# A minibinder against a putative plant glucosyltransferase

The target was a putative anthocyanidin 3-O-glucoside 2''-O-glucosyltransferase from fabids, possibly just one domain of it: MSDQTPHIALYTWFAMGHLTAYLHISNKLAERGHKISFLPLKTQSKLQHYNLHPHLITFIPLDVPRVDGLPLGTETTADIPLSLGSLLATAMDLTRPQIEQYLLKLKPDFVFFDFSNWLPDLLRQLGN

The starting design was a 63-residue minibinder: MMTADEMQAAAMDAARATGRLRVLGASRYTDDILRIILYDPDLDDDPESVPPLNIVRNRPEEN

Co-folded model of the target and the binder:
Amino acid sequence: MSDQTPHIALYTWFAMGHLTAYLHISNKLAERGHKISFLPLKTQSKLQHYNLHPHLITFIPLDVPRVDGLPLGTETTADIPLSLGSLLATAMDLTRPQIEQYLLKLKPDFVFFDFSNWLPDLLRQLGN
Amino acid sequence: MMTADEMQAAAMDAARATGRLRVLGASRYTDDILRIILYDPDLDDDPESVPPLNIVRNRPEEN
């Protein structure tokens, strides 16, 4: 039964509201038996407090790449003024190599995302 | 193996079960990409600003 329950990887926009909302969805999916690989940012360990199914939901932390004009240590929209949001979006696009390595290791059955439109192309490259 | 349509339905149910997210719609964007239109009134002040949840099946290897 559990062998037929898909493994899901979630990669969401770097905003605490998005991260929190998708962790709540992950908890409900875990209640159905789904294994979840949740990709939060490296310093967001406080999200573990909201993880109600730690045997099924594994956090896989990401490093935010450096982008000129983006302050060091920036991880979410809460760390910067709105005017710098496009730089954070660029940083998210630059995580593609990290995501590639995790997808090769994890081999999820499904990937959920809300922002990284390059993910379907990456999955096609890895599955072929 | 669960189909992409079944996964979309499960994700919609999961979102509703949170008790806070609203599912405004669901669609198929491509053969590979399904979407769920979500609204979180605690997250967005603009009811027309809806973050889509995209669902992509990681295709089995073709051999």

The site joined a target helix, bearing His18, Tyr22, Ile25 and Lys28, to a hydrophobic strand bearing Phe110, Phe112 and Phe113. The binder laid its helix across both and paired its third strand with the target's strand. All the structures and binding effects we will follow were computed, and none was measured.

Each trial mutated the best binder so far, which I'll call the parent sequence.

## The binder helix

Trial 1 set Met2Gln and Ala14Leu against the parent sequence, and the prediction came back far worse. Binder Met2 had rested on target Pro6 and His34, whereas glutamine only grazed His34 and Phe110. The leucine still met target Lys28 and Leu29, but the binder sat differently overall. Lost packing or added bulk could have moved it.

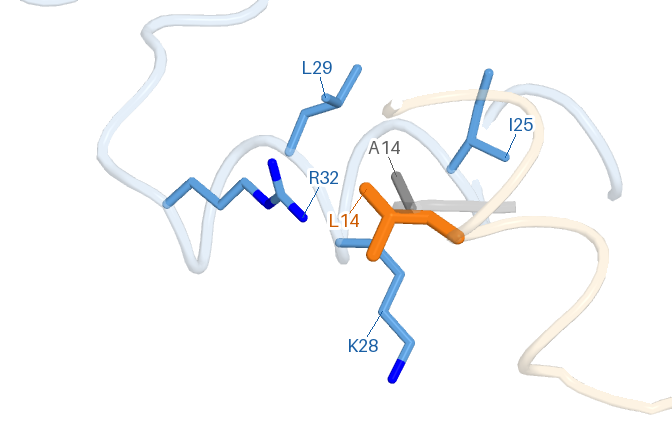
Ala14Leu near target Ile25, Lys28, Leu29 and Arg32, with the old side chain gray, the new one orange and target residues blue. Dashes in these pictures mark polar contacts in a single prediction; the text follows the consensus of the predictions, so the two can differ.

In trial 2, the predicted effect of Asp13Gln and Ala15Trp on binding was detrimental. Glutamine reduced a salt bridge with target Arg32 to a hydrogen bond. Tryptophan reached beyond target Ile25 to Ala21 and Tyr22, but binder Leu21 lost its hold on target Ala21 and Ile25, suggesting that the ring displaced a neighbor.

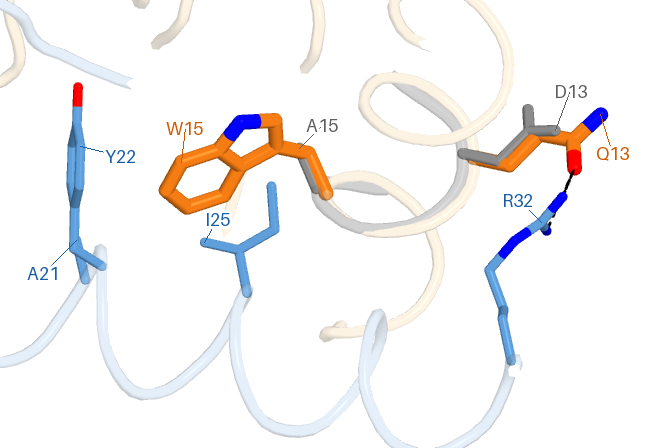
Ala15Trp and Asp13Gln with target Ala21, Tyr22, Ile25 and Arg32.

Trial 3, with Met7Leu, Ala14Tyr, Leu53Met and Glu61Leu, was worth a look because it impaired modelled binding. Binder positions 14, 53 and 61 added contacts with target Arg32, Ile25 and Leu126, respectively. However, binder Leu7 fell short of target Pro6, and binder Asp13 lost its salt bridge. The losses may have outweighed the gains.

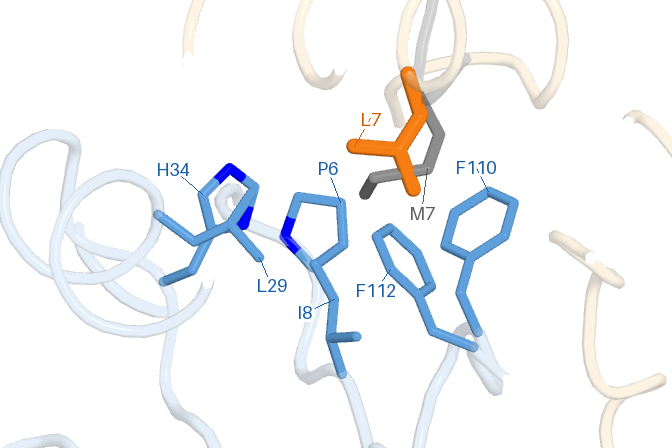
Met7Leu among target Pro6, Ile8, Phe110 and Phe112.

## Around target His18 and the ends of the site

In trial 4, Arg20Lys and Pro51Thr yielded a binder predicted to grip the target more firmly than the parent sequence. Lysine settled against target His24, which arginine had only brushed. Threonine kept proline's contact with target His18 and added Ala21 and Tyr22, while binder Glu48 gained a hydrogen bond to target Thr77. Fuller coverage of the target helix plausibly helped, and both mutations were carried forward.

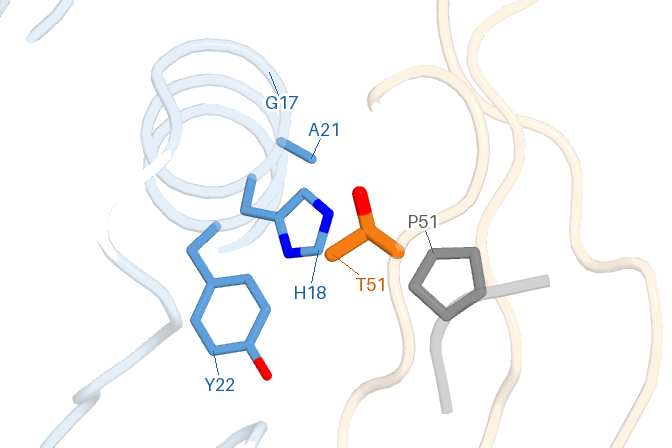
Pro51Thr beside target Gly17, His18, Ala21 and Tyr22.

In trial 5, Leu21Phe and Glu48Asp were expected to leave affinity about intact. Phenylalanine traded target Ile25 for His24. The shorter aspartate kept a hydrogen bond to the backbone of target Gly17 but gave up Ala15 and Thr77, so those contacts seemed dispensable. The parent sequence stayed as it was.

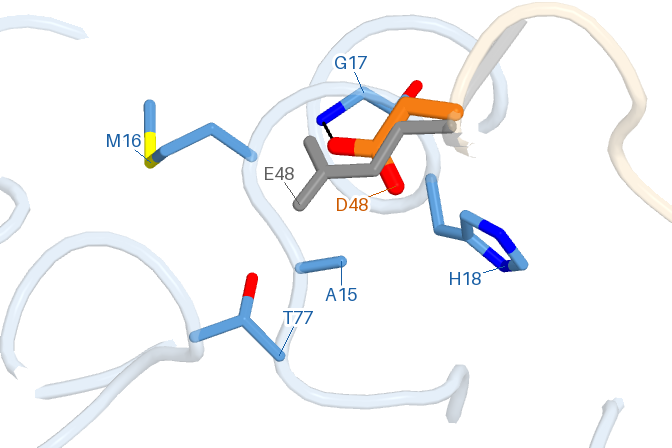
Glu48Asp near target Ala15, Gly17, His18 and Thr77.

Trial 6 compared Ala4Thr, Thr18Ser, Glu48Asp and Asn58Arg with the parent sequence, and predicted binding was stronger. Binder Thr4 leaned on target Phe110, while binder Ser18 eased off target His24 and the aspartate lay against target His18. Arginine kept asparagine's hydrogen bonds, added one to the backbone of target Lys107, and lay along Lys107, Pro108 and Leu123.

A long side chain tipped with hydrogen-bond donors suits exposed loop carbonyls, though this trial did not isolate its contribution. All four mutations entered the parent sequence.

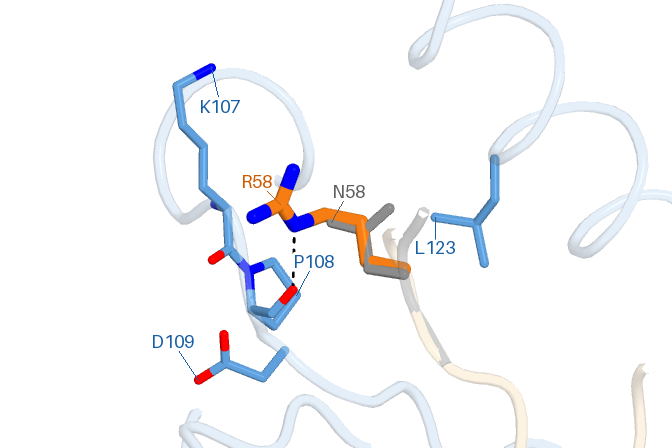
Asn58Arg with target Lys107, Pro108, Asp109 and Leu123.

## Between the target helix and strand

For trial 7, Thr4Ile, Met7Trp, Ala11Ile and Leu38Lys went up against the parent sequence, and the computed result was far worse. Binder Met7 had nestled among target Pro6, Ile8, Phe110 and Phe112, and binder Leu38 had covered target Ile25. The mutant could not be placed reliably, so crowding and a buried charge were only guesses at the cause.

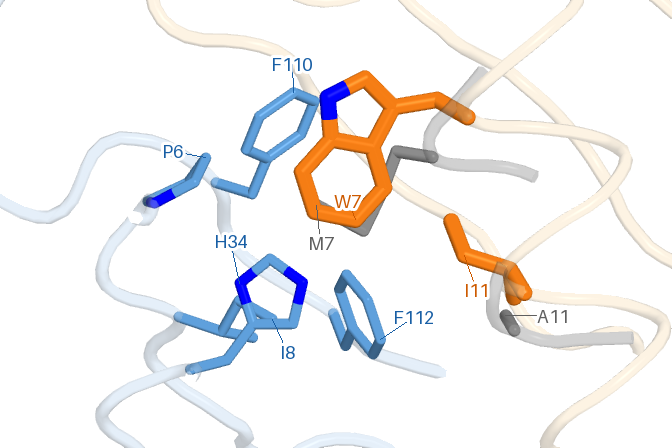
Met7Trp and Ala11Ile with target Pro6, Ile8, Phe110 and Phe112.

In trial 8, the modelled effect of Thr4Arg, Leu34Val, Thr51Val and Ile55Val was roughly neutral, and none was kept. Arginine loosened contact with target Phe110, binder Val55 picked it up, and position 34 stayed off the interface. Binder Val51 touched the same target residues as the similarly shaped threonine, suggesting that the hydroxyl was not essential.

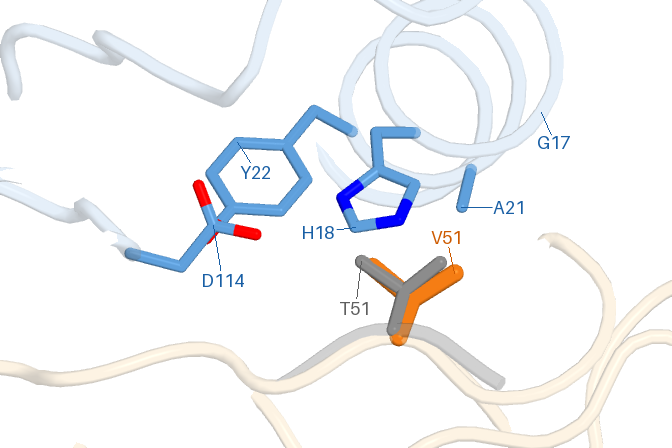
Thr51Val beside target His18, Ala21 and Tyr22.

Trial 9, with Ala10Trp, Thr51Ser, Ile55Tyr and Arg57Pro, deserved attention because it severely impaired predicted binding. The binder shifted, bringing tryptophan onto target Arg32 and serine onto target Phe115, while binder positions 55 and 57 let go of target Phe112 and Phe110. Proline lacks a backbone amide hydrogen and fits strands poorly, which made it one plausible culprit.

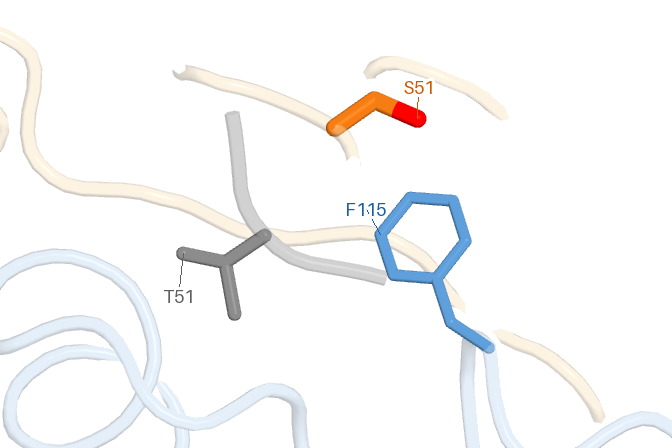
Thr51Ser near target Phe115, with the old binder laid onto the new pose.

In trial 10, Met7Asn, Asp13Tyr, Ala17Gln and Asn54Met gave a binder predicted to hold the target far less firmly. Polar Asn7 in the binder retained only target Phe110 from methionine's hydrophobic cluster, and the glutamine scarcely met target Lys28. Binder Met54 preserved strand pairing with target Phe113 but lost asparagine's side-chain hydrogen bond to that backbone. Any of these losses could have contributed.

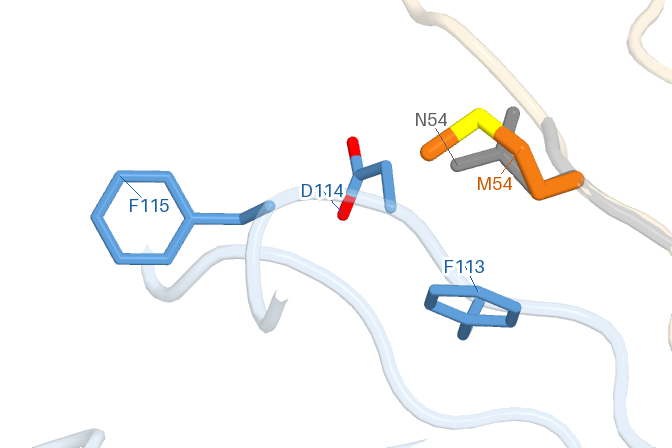
Asn54Met beside target Phe113, Asp114 and Phe115.

In trial 11, Ala11Trp and Asn54Val were expected to lower affinity sharply. Alanine had touched only target Phe112, and tryptophan added Leu10, Tyr22, Ile25 and Leu29. Yet binder Thr4 and Ala14 came off target Phe110 and Ile25, as though the ring had nudged the helix. Valine also lacked the side-chain bond to target Phe113, so the blame could not be assigned.

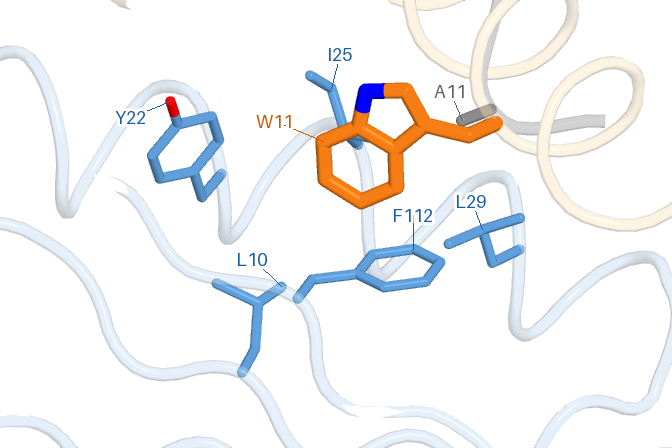
Ala11Trp among target Leu10, Tyr22, Ile25, Leu29 and Phe112.

Trial 12 weighed Ala11Ile, Asp13Glu, Asp48Thr and Pro52His against the parent sequence, and computed binding was weaker. Isoleucine added target Ile25, glutamate formed a salt bridge with target Arg32, and threonine reached target Ala15. Meanwhile, histidine left target Asp114, and binder Met1, Thr4 and Ala15 lost packing. Bulk at position 11 may again have unsettled the helix.

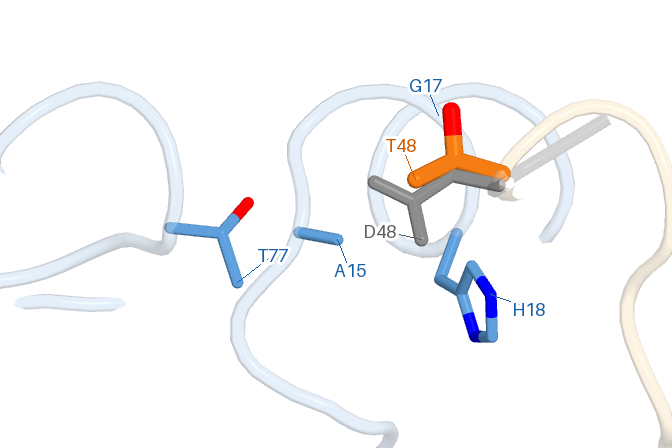
Asp48Thr near target Ala15, Gly17, His18 and Thr77.

## The patch around target Phe113 and Leu123

Trial 13 put Ala15Leu, Ser18Tyr, Pro52Lys and Val56Ile against the parent sequence, and the prediction was about equivalent. Tyrosine hydrogen-bonded to target His24, lysine gained a backbone bond with target Asp114, and isoleucine added target Pro120 to valine's contacts. Binder Lys20 and Leu38 lost their packing, perhaps offsetting the gains. These mutations were not retained.

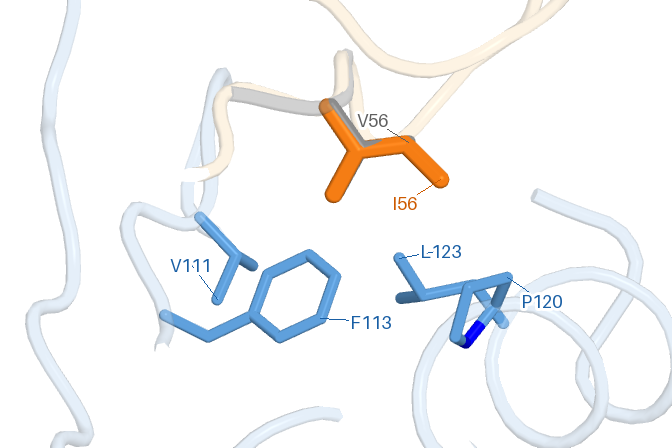
Val56Ile with target Val111, Phe113, Pro120 and Leu123.

In trial 14, the computed effect of Ala11Tyr and Val56Tyr was unfavorable. Binder Tyr11 spread onto target Leu29 and Phe110 and hydrogen-bonded to His34, but the binder's opening methionines left target Pro6. Binder Tyr56 kept its backbone pairing while losing side-chain contact with target Val111 and Phe113. Either ring may have been too large for its place.

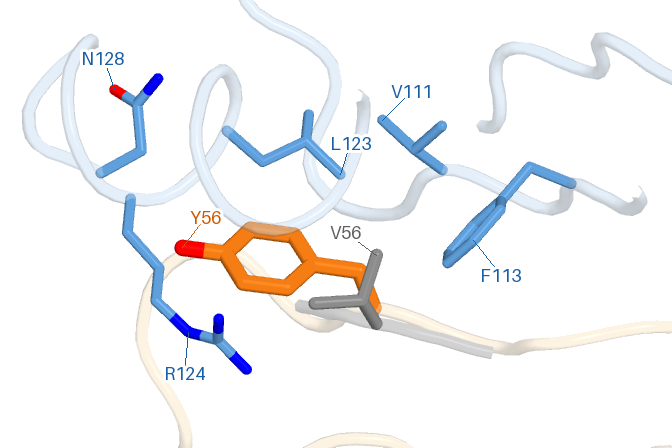
Val56Tyr near target Val111, Phe113, Leu123 and Arg124.

Trial 15, with Gln8Leu and Ile33Val, merited a look because it hardly moved predicted binding. Binder position 8 made no lasting target contact in either form, and valine reached target Phe113 and Pro120 just as isoleucine had. The extra carbon seemed unnecessary, and the parent sequence stood.

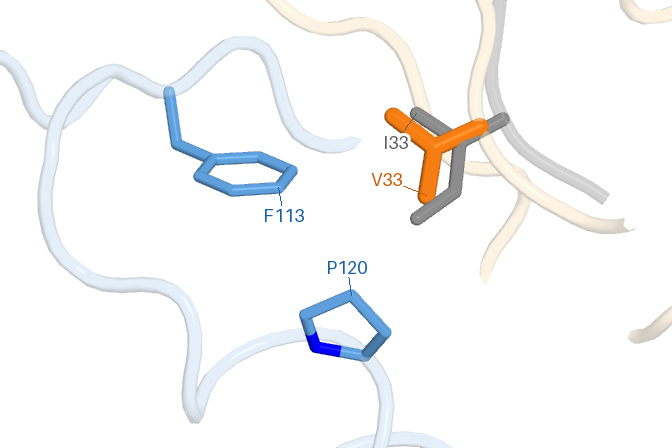
Ile33Val beside target Phe113 and Pro120.

In trial 16, Met1Lys and Val56Phe produced a binder modelled to grip about as firmly as the parent sequence. Lysine gave up target Pro6 and Asp109. Phenylalanine kept the backbone pairing and target Leu123, exchanging packing on Val111 and Phe113 for Arg124. An aromatic ring was therefore tolerable here, which pointed suspicion in trial 14 toward position 11 or the hydroxyl of binder Tyr56. Neither mutation was kept.

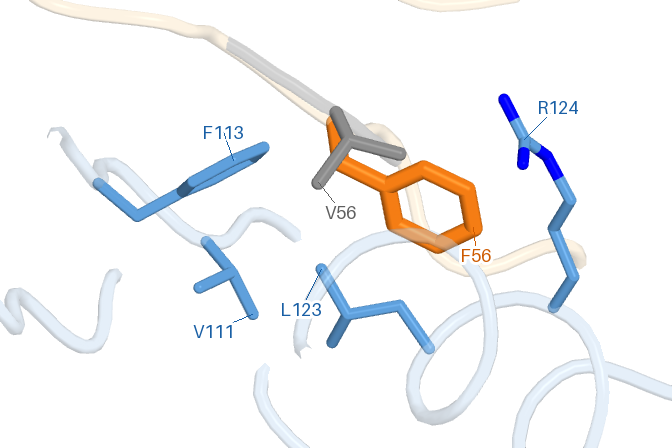
Val56Phe near target Val111, Phe113, Leu123 and Arg124.

## The target loop from Lys107 to Asp109

In trial 17, Leu38Glu and Arg58Glu were expected to reduce affinity greatly. Binder Glu38 still touched target Ile25, putting a charge against a hydrophobic side chain. Binder Glu58 stayed paired with target Asp109 but lost the hydrogen bonds to the Lys107 and Pro108 backbone, which a carboxylate cannot donate. Both changes were plausibly costly.

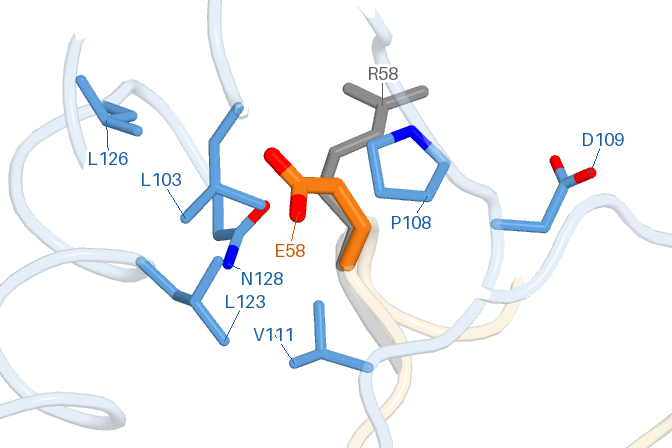
Arg58Glu with target Pro108, Asp109, Val111 and Leu123.

Trial 18 compared Thr3Lys, Val50Leu, Arg57Glu and Arg58Lys with the parent sequence, and predicted binding was weaker. The first three positions kept their contacts, but binder Lys58 retained only the backbone pairing with target Asp109. Positive charge alone seemed a poor substitute for arginine, although the charge reversal at position 57 might also have mattered.

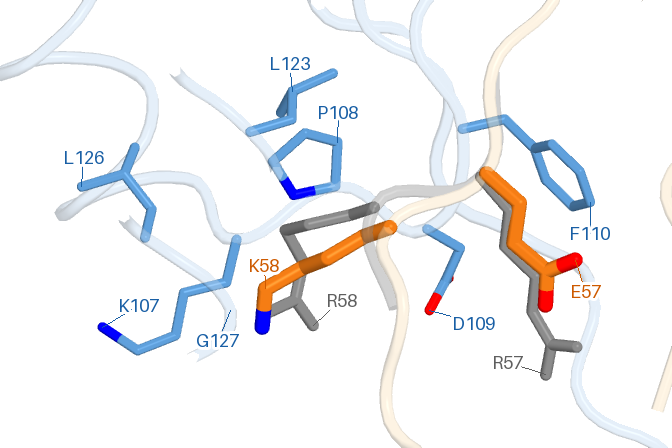
Arg58Lys and Arg57Glu near target Lys107, Pro108, Asp109 and Phe110.

## The whole interface

The best design came from trial 6 and was predicted to bind far better than the start. It carried Ala4Thr, Thr18Ser, Arg20Lys, Glu48Asp, Pro51Thr and Asn58Arg: MMTTDEMQAAAMDAARASGKLRVLGASRYTDDILRIILYDPDLDDDPDSVTPLNIVRRRPEEN

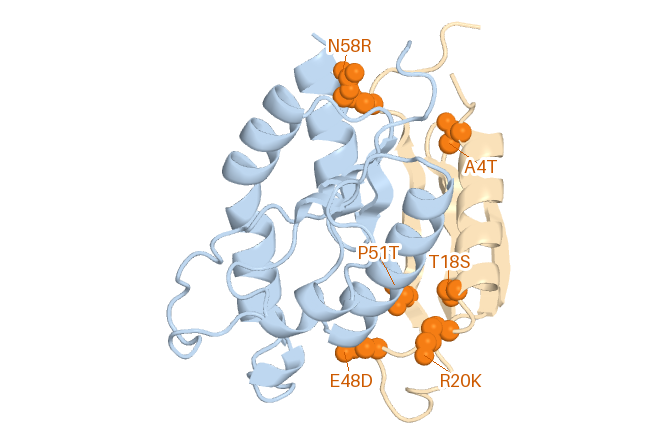
The final complex, with the target pale blue, the binder pale orange and side chains that differ from the start as orange spheres.

So what did this target want? The predictions favored a binder strand paired with target Phe113, Val111 and Asp109 through positions 54, 56 and 58. Binder Asn54 and Arg58 also bonded to the target backbone through their side chains, while position 56 accepted hydrophobic valine, isoleucine or phenylalanine. At binder position 51, a small branched residue, threonine or valine, suited the target helix.

Across the hydrophobic face, the predictions favored binder Met7, a small Ala11, and nonpolar side chains at 33, 38, 53 and 55. They disfavored designs that enlarged position 11, charged position 38, or replaced Met7, Asn54 or Arg58. Since mutations always came in groups, each of these preferences remained an inference. Extra contacts from a bigger side chain were no guarantee of better predicted binding, because they often came with losses elsewhere.